# Fitting a nanobody to a DUF3783 domain: worked trials

Target, a DUF3783 domain-containing protein from Lachnospiraceae: MKETVLVFNLTDKAMKLKLEQTLFPYHVRLKKVLLSDYNKTLGTILGLSEEEDSKPEPYAGGELDSPMLIFAGIADNKLNLMLQGLRNAKVTIAHKAILTPTNIGWTPLACFEELNREHEALHQNK

Binder, the starting nanobody, numbered sequentially along its chain: QVQLQESGGGLVQAGGSLRLSCAASGRTFRIIEMGWFRQAPGTEREFVAAIRWSSGRTYYADSVKGRFTISIDKAKNTVYLQMNSLKPEDTAVYYCAAITIDSDGRHNTYWGQGTQVTVSS

Modelled complex:
């Protein structure tokens, strides 16, 4: 799999530039996910699954409440360096996850909602 | 550091059942997901099943759907694989895997040492 960072709902130009500059040395693909593609699973967006024979209508629902990053095909040591770089550059995107067997079949919205549930659980336990 | 300890492998006749267990232990860690992979001699390690720790959502390889069930015991930091209707082609070393995240947001993937499952015809 090609090393990829999926970028959702990142419209702040300054933050987008910081993200791009920070991740450039790692030679990963940055893929902006269009709202019209939110009807697809993460795996389909990454090209890891075949699209259906019919061409369904583009997603017409709402955008995520905040930006999200999905890291796919990146080994732990490299990923952890990239994450530290983002912290150092003040790239403050709270919803970050890696692609896993359980979430590869989720839509962007389903993944975002799961990250919210996980964040709420951690906050309550503090 | 997280250690994964598998158990429950062995020899079983085709059509039989086995239950694998994998307990996670070590320093403070938060489990995001656990799963099982397997490898037969001369093949690549292949995915079998995974479970998302917080929600309990599961995913299975097509070759095991309907025969294998993954489950967890959060209090014991343990994942299980119930393997029913076993076939000779299920013969492999089964590896437990865990994806963790620490308070600094670091991701780590840990593997067990594996347990042999042998299904005789």
């Amino acid at each position: 799999m090609k090393e990829t960072v999926l970028v959702f709902n990142l419209t702040d130009k300054a933050m987008k530039l910081k993200l791009e500059q920070t991740l450039f040395p790692y030679h990963v693909r940055l893929k902006k996910v269009l709202l019209s593609d939110y009807n697809k699973t993460l795996g389909t967006i990454l090209g890891l699954s075949e699209e259906e024979d019919s061409k369904p209508e583009p997603y017409a629902g709402g955008e995520l409440d905040s930006p999200m990053l999905i890291f796919a095909g990146i080994a732990d040591n490299k990923l952890n360096l990239m994450l530290q770089g983002l912290r150092n550059a003040k790239v403050t995107i709270a919803h970050k996850a890696i692609l896993t067997p359980t979430n590869i079949g989720w839509t962007p919205l389903a993944c975002f909602e799961e990250l919210n549930r996980e964040h709420e659980a951690l906050h309550q336990n503090k | 550091q997280v250690q994964l300890q598998e158990s429950g492998g062995g020899l079983v006749q085709a059509g039989g059942s086995l239950r694998l267990s994998c307990a996670a232990s070590g320093r403070t860690f938060r489990i995001i997901e656990m799963g099982w992979f397997r490898q037969a001699p001369g093949t690549e390690r292949e995915f079998v099943a995974a479970i998302r720790w917080s929600s309990g959502r599961t995913y299975y390889a097509d070759s095991v759907k309907g025969r294998f069930t993954i489950s967890i015991d959060k209090a014991k930091n343990t994942v299980y694989l119930q393997m029913n209707s076993l076939k000779p082609e299920d013969t492999a070393v089964y590896y437990c895997a865990a994806i963790t995240i620490d308070s600094d947001g670091r991701h780590n993937t840990y593997w067990g040492q594996g347990t042999q499952v042998t299904v005789s015809s």

Every structure and every outcome described here is computed by a model; none has been measured in an experiment.

## CDR2 and CDR1 beside the target's 100–106 loop

Is Arg52→Ser, in CDR2 of the starting design, predicted to weaken binding?

Yes, and by a large margin. The starting design therefore remains the parent, meaning the best design so far, in which each new change is made. In the parent, Arg52 lies against the target's Thr102 and Trp106 and forms a salt bridge with its Glu118. The model finds no reliable placement for the serine variant, so its new contacts cannot be read. A likely reason is that serine is short and uncharged, and cannot replace the salt bridge.

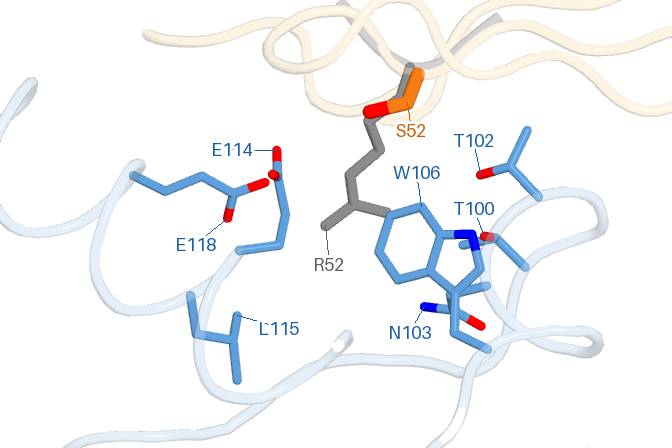
Close-up of Arg52→Ser, with the old side chain in gray, the new one in orange and the target's Thr100, Thr102, Asn103, Trp106, Glu114, Leu115 and Glu118 in blue. The close-ups each come from a single predicted structure, whose polar contacts are dashed; a bond that most other predictions lack is treated as absent in the text.

Does Arg30→Tyr/Glu33→Arg/Arg106→Glu, two changes in CDR1 and one in CDR3, bring about stronger predicted binding than the parent's?

No, predicted binding weakens greatly, and the parent stands. Before the change, Arg30 rests on the target's Leu122. Glu33 hydrogen-bonds to Thr100 and Thr102, including the backbone of Thr102. Arg106 touches Asn80 but sits near Arg87, a like charge. The variant's own pose is too uncertain to interpret. Losing Glu33's hydrogen bonds may matter, but three changes made together cannot be told apart.

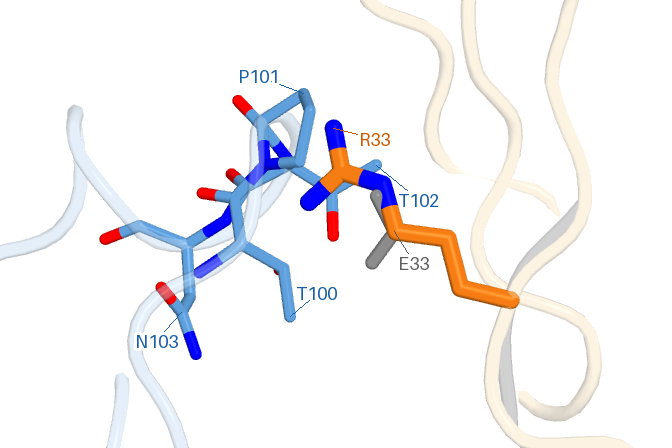
Close-up of Glu33→Arg, laid onto the earlier design's pose, with the target's Thr100, Pro101, Thr102 and Asn103.

## The end of CDR3 beside the target's Asp76

Characterise the predicted binding outcome of Asn108→Asp, in CDR3.

Severely impaired binding; the parent is kept. Asn108 makes only light contact with the target's Asp76 and Asn80, and the model cannot place the aspartate variant with any assurance. The probable difficulty is charge: aspartate brings a negative group close to Asp76, which is negative too.

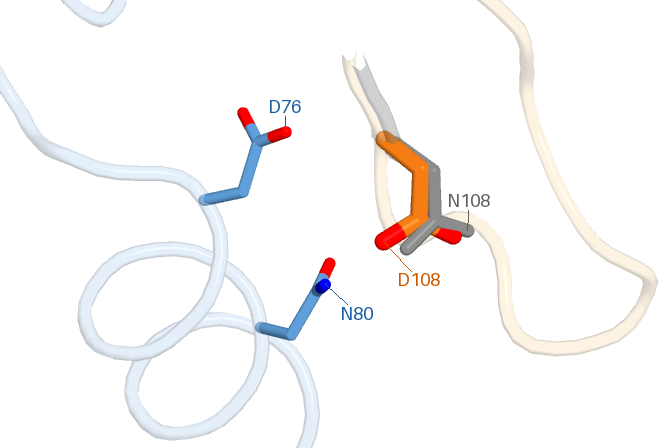
Close-up of Asn108→Asp, laid onto the earlier design's pose, with the target's Asp76 and Asn80.

Is Thr109→Leu, next along CDR3, predicted to weaken binding?

Yes, it is, and strongly, so the parent does not change. Thr109 hydrogen-bonds to the target's Asp76 twice over, through its backbone and through its side chain. No trustworthy pose emerges for the variant. Leucine's side chain is nonpolar and cannot make the second of those bonds, which probably contributes to the loss.

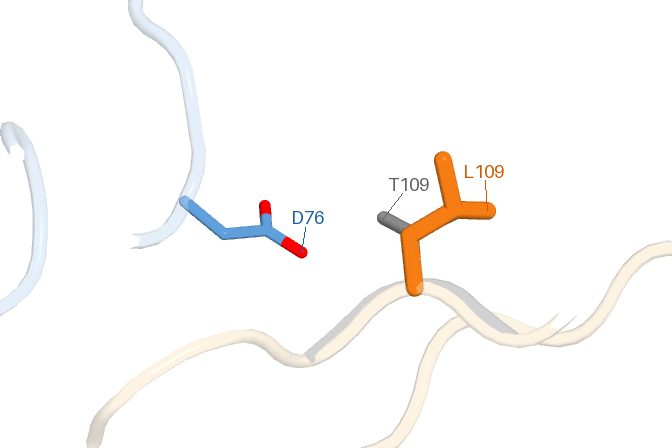
Close-up of Thr109→Leu, laid onto the earlier design's pose, with the target's Asp76.

## From CDR2 at Glu114 to the middle of CDR3

Does Ser55→Thr, in CDR2, bring about stronger predicted binding than the parent's?

No; predicted binding matches the parent's, and the change is not carried forward. Ser55 hydrogen-bonds to the target's Glu114. Threonine keeps that bond and adds some packing against the same residue. Nearby, the binder's Arg52 now packs against Glu118, and its Arg57 forms a salt bridge with Glu114. The contacts look somewhat richer, and they do not explain why the prediction stays level.

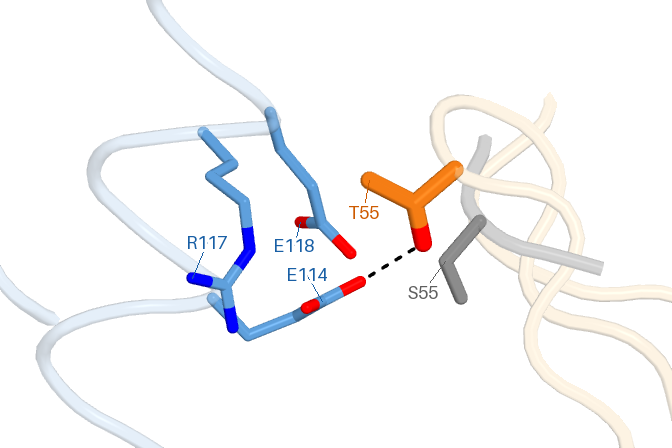
Close-up of Ser55→Thr, with the target's Glu114, Arg117 and Glu118.

Characterise the predicted binding outcome of Ile99→Val, in CDR3.

Greatly impaired binding, with the parent retained. Ile99 lies against the target's Ile98 and Thr100. Valine is also nonpolar but slightly smaller, so it may fill this spot less well. That is a modest difference for so large a predicted drop, and with the variant's pose unresolved, the contacts cannot account for the rest.

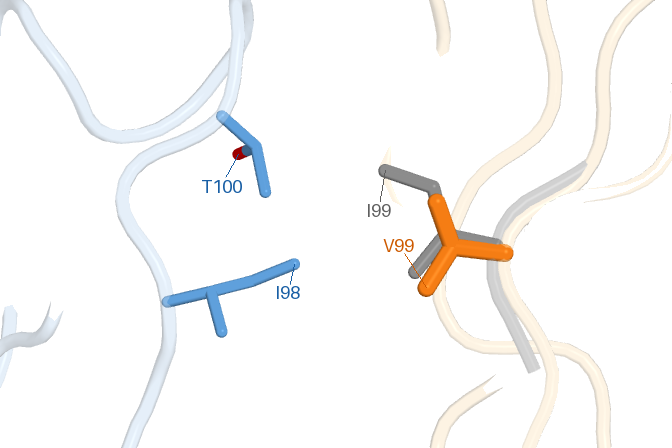
Close-up of Ile99→Val, laid onto the earlier design's pose, with the target's Ile98 and Thr100.

Is Ile99→Asn/Asp104→Ser/His107→Thr, all in CDR3, predicted to weaken binding?

Yes, by a wide margin, and the parent holds its place. Ile99 makes the packing just described. Asp104 uses its backbone to hydrogen-bond to the target's Arg87. His107 packs against Leu79 and Ile98 and makes a backbone hydrogen bond to Asn80. The variant's arrangement is left undetermined. Polar asparagine is a poor match for Ile99's nonpolar contact, and the valine trial suggests that position 99 is sensitive, but the three shares cannot be separated.

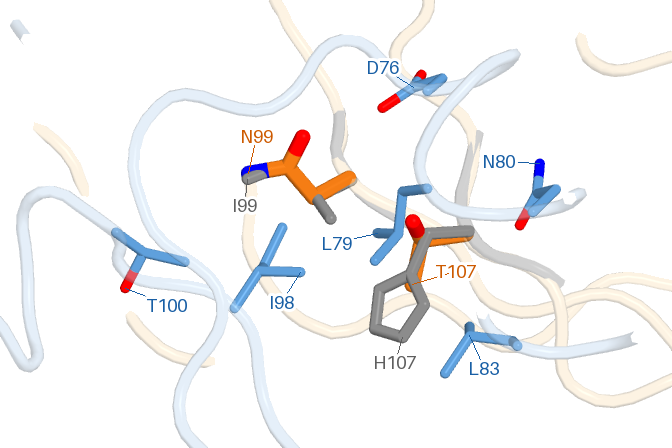
Close-up of His107→Thr and Ile99→Asn, laid onto the earlier design's pose, with the target's Asp76, Leu79, Asn80, Leu83, Ile98 and Thr100.

Does Thr109→Ile, in CDR3, bring about stronger predicted binding than the parent's?

No, predicted binding is far weaker, and the parent is unchanged. As with leucine, the nonpolar side chain cannot keep Thr109's side-chain hydrogen bond to the target's Asp76. That is the simplest inference for both changes, though here again the model offers no dependable pose to check it against.

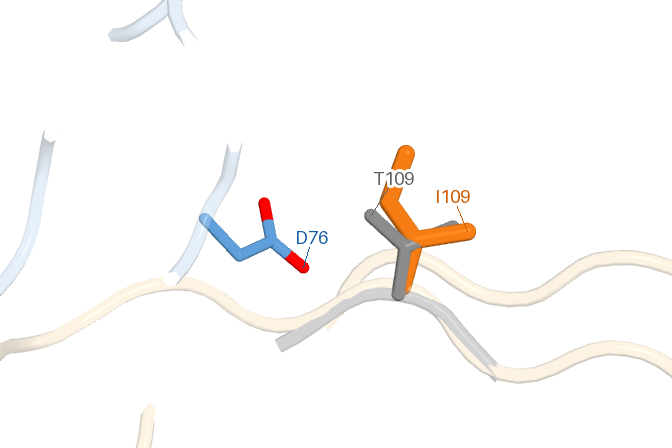
Close-up of Thr109→Ile, laid onto the earlier design's pose, with the target's Asp76.

Characterise the predicted binding outcome of Gly105→Ala, in CDR3.

Badly impaired binding; the parent carries on. Gly105 only brushes the target's Asn80 and Leu83. Alanine adds a single methyl group, and there may be no room for it, but contacts this slight neither show that nor explain the size of the drop. The variant's pose is not settled either.

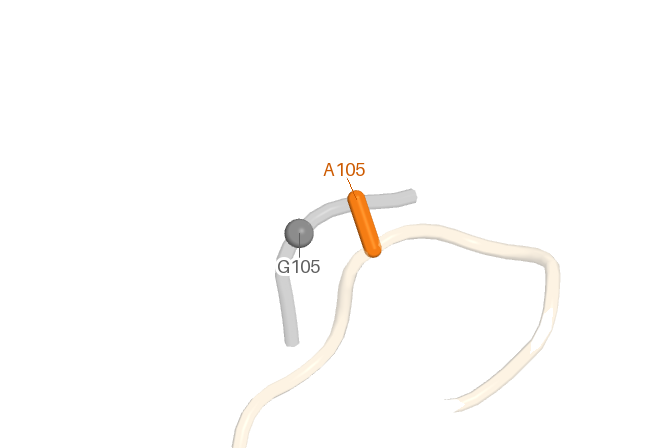
Close-up of Gly105→Ala, where no target residue is close enough to be drawn.

## CDR2 and CDR3 across the same face

Is Arg52→Gly, in CDR2, predicted to weaken binding?

Yes, heavily, and the parent remains. Glycine has no side chain to pack against the target's Thr102 and Trp106 or to pair with its Glu118. The model cannot say where the variant sits. Serine at this position fares just as poorly, which fits the inference that the long, positively charged side chain matters here.

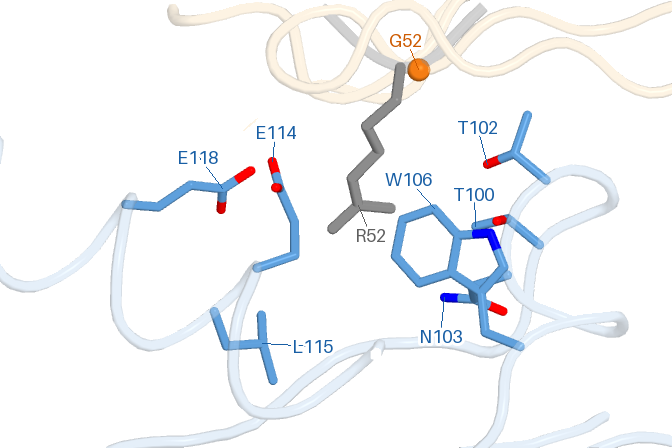
Close-up of Arg52→Gly, with the target's Thr100, Thr102, Asn103, Trp106, Glu114, Leu115 and Glu118.

Does Arg106→Asn, in CDR3, bring about stronger predicted binding than the parent's?

Yes, plainly stronger predicted binding results, and this design becomes the new parent. Arg106 packs against the target's Asn80 while its positive charge sits near that of Arg87. Asparagine keeps the packing and hydrogen-bonds to Arg87. The likely benefit is that a neutral, polar side chain replaces a repulsion with an attraction.

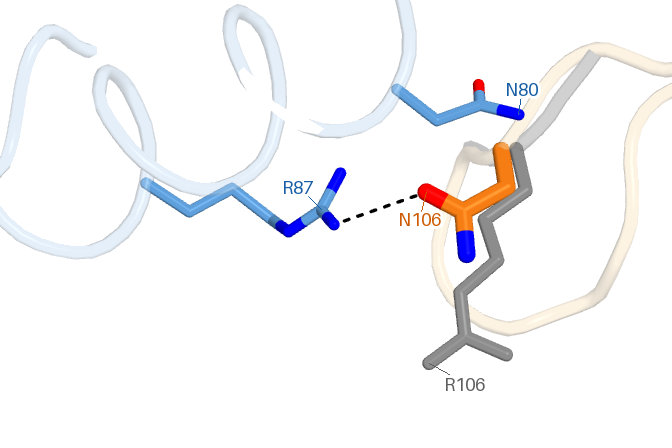
Close-up of Arg106→Asn, with the target's Asn80 and Arg87.

Characterise the predicted binding outcome of Ile51→Phe, in CDR2.

Sharply impaired binding, so the parent, now with Asn106, stays. Ile51 has only a light touch on the target's Thr102. Phenylalanine is bulkier and may not fit in its place. This remains a guess, because the variant has no well-defined pose.

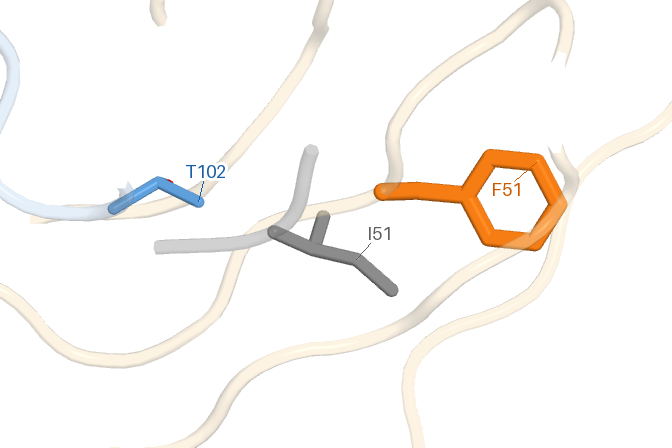
Close-up of Ile51→Phe, with the target's Thr102.

Is Glu33→Gln/Arg52→Leu/Arg57→Val, one change in CDR1 and two in CDR2, predicted to weaken binding?

Yes, very much so, and the parent is kept. Glu33 hydrogen-bonds to the target's Thr100 and Thr102. Arg52 contacts Thr102, Trp106 and Glu114 and pairs with Glu118, while Arg57 packs against Trp106. The new pose cannot be relied on. Leucine has no charge to offer Glu118, and the serine and glycine trials make Arg52 a plausible contributor, but this trial does not isolate it.

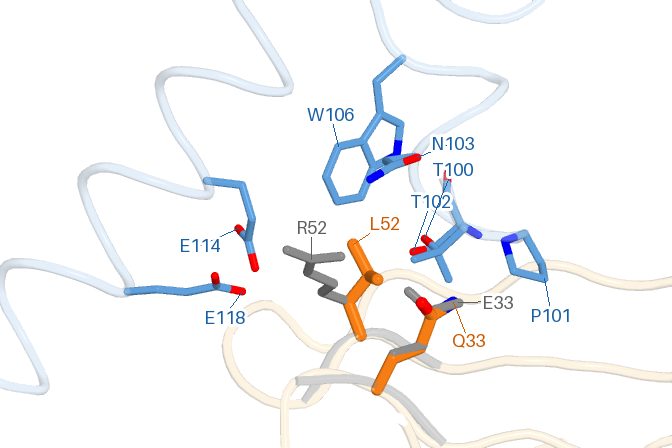
Close-up of Arg52→Leu and Glu33→Gln, laid onto the earlier design's pose, with the target's Thr100, Pro101, Thr102, Asn103, Trp106, Glu114 and Glu118.

Does Asn108→Glu, in CDR3, bring about stronger predicted binding than the parent's?

No, it is predicted to bind much more weakly, and the parent stands. Glutamate, like aspartate before it, puts a negative charge near the target's Asp76, and repulsion is again the likely reason. The variant's contacts cannot be determined.

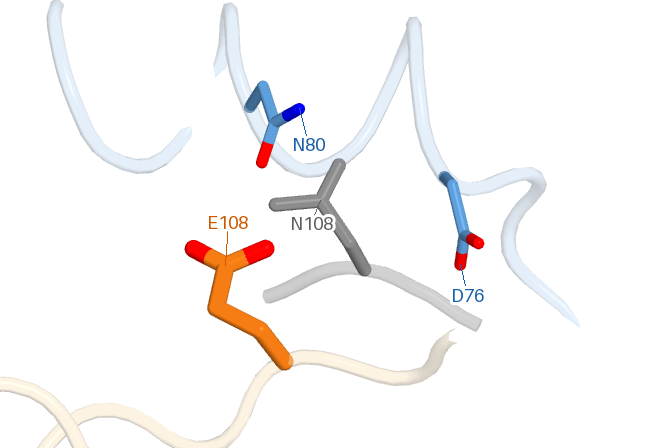
Close-up of Asn108→Glu, with the target's Asp76 and Asn80.

## CDR1 and the end of CDR3

Characterise the predicted binding outcome of Thr28→Asp, in CDR1.

Clearly improved binding, and Asp28 joins Asn106 in the new parent. Residue 28 has no lasting contact with the target before or after. Instead, the whole pose shifts. The binder's Ile32 now packs against the target's Glu118, Phe37 against Pro101, and Arg52 gains a salt bridge with Glu114. In exchange, Glu33 loses its contacts with Thr100 and its bond to the backbone of Thr102. How a change at residue 28 produces this shift is not evident from the contacts.

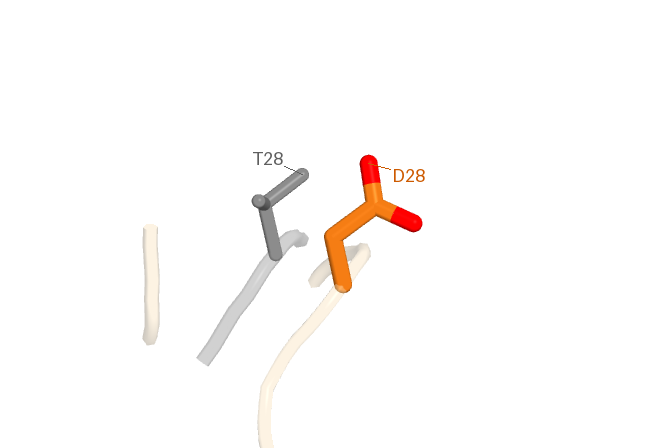
Close-up of Thr28→Asp, where no target residue is close enough to be drawn.

Is Ser103→Asp/Asn108→Tyr/Thr109→Ile, all in CDR3, predicted to weaken binding?

No, it is predicted to strengthen it plainly, and all three changes enter the parent. Residue 103 grazes the target's Leu122 both before and after. Asn108 barely meets Asn80, whereas Tyr108 packs against Asn80 and Leu83. In this shifted pose Thr109 only skims Asp76 and Ile98, and Ile109 packs against both. Elsewhere, Asn106 packs against Lys96 and Trp111 hydrogen-bonds to Asp76. Larger nonpolar surfaces probably help, though the credit cannot be divided. Thr109→Ile alone fails in the starting design, where threonine still has its hydrogen bonds to lose.

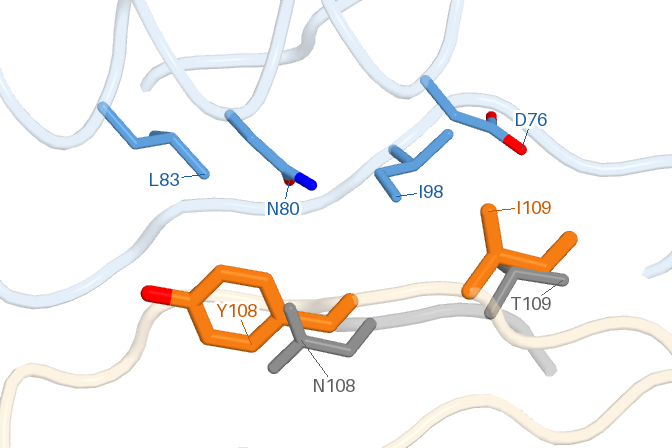
Close-up of Asn108→Tyr and Thr109→Ile, with the target's Asp76, Asn80, Leu83 and Ile98.

Does Asn106→Ala, in CDR3, bring about stronger predicted binding than the parent's?

No; predicted binding is about equal, and the parent keeps Asn106. Asparagine packs against the target's Leu83 and Lys96 and hydrogen-bonds to Lys96. Alanine keeps the packing but loses the bond. Small packing gains by the binder's Arg30, Ile99 and Asp104 may offset this, while Ile109 loses its contact with Asp76.

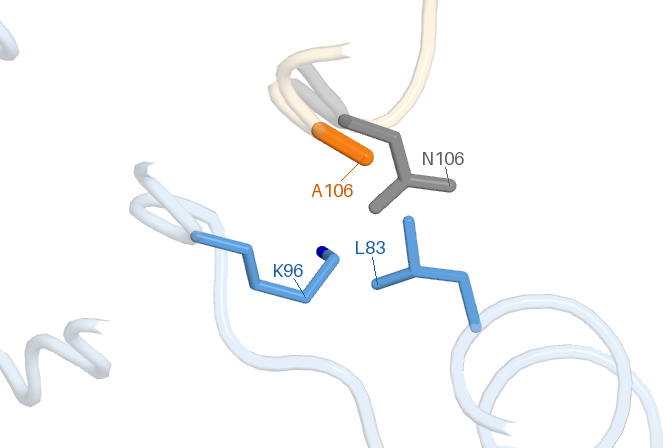
Close-up of Asn106→Ala, with the target's Leu83 and Lys96.

## What this target wants from a binder

The best design carries Thr28→Asp, Ser103→Asp, Arg106→Asn, Asn108→Tyr and Thr109→Ile, and is predicted to bind far better than the starting nanobody: QVQLQESGGGLVQAGGSLRLSCAASGRDFRIIEMGWFRQAPGTEREFVAAIRWSSGRTYYADSVKGRFTISIDKAKNTVYLQMNSLKPEDTAVYYCAAITIDDDGNHYIYWGQGTQVTVSS

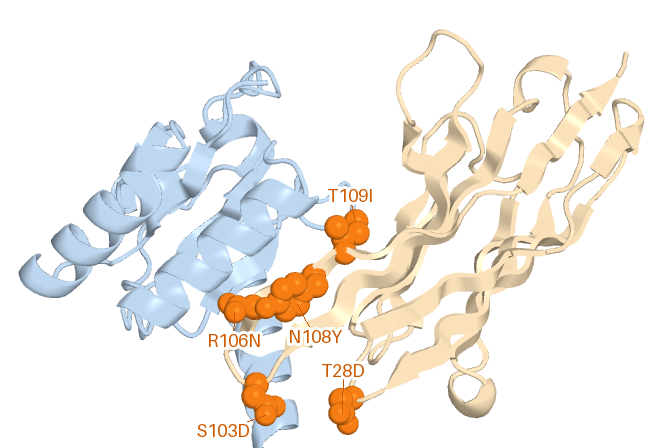
The whole final complex, with the target in pale blue, the binder in pale orange and the side chains that differ from the start as orange spheres.

The predictions favor a positive side chain facing the target's Glu114 and Glu118. Arg52 fills that role, and both small, neutral replacements tried alone cost a great deal. Close by, Phe37 and Phe47 pack against Pro101, Tyr59 meets Thr102 and Trp106, and Glu33 hydrogen-bonds to Thr102. Glu33 is changed only within groups that fail, so its own weight is unknown.

Near Arg87 and Lys96, the predictions favor avoiding positive charge. Neutral asparagine at 106 improves on arginine, and alanine later does about as well. Asp104 suits the same area, forming a salt bridge with Arg87 in the final design.

Near Asp76, Asn80 and Leu83, added negative charge is best avoided, since both acids at 108 fail. Tyrosine at 108 and isoleucine at 109 appear in a successful trio, but neither is proven alone in that setting. The value of isoleucine at 109 seems to depend on the pose.

Ile99, Gly105 and Ile51 are best left alone: even small changes at the first two are predicted to be costly. Asp28 shows that a residue without target contact can still matter, for reasons the contacts leave open.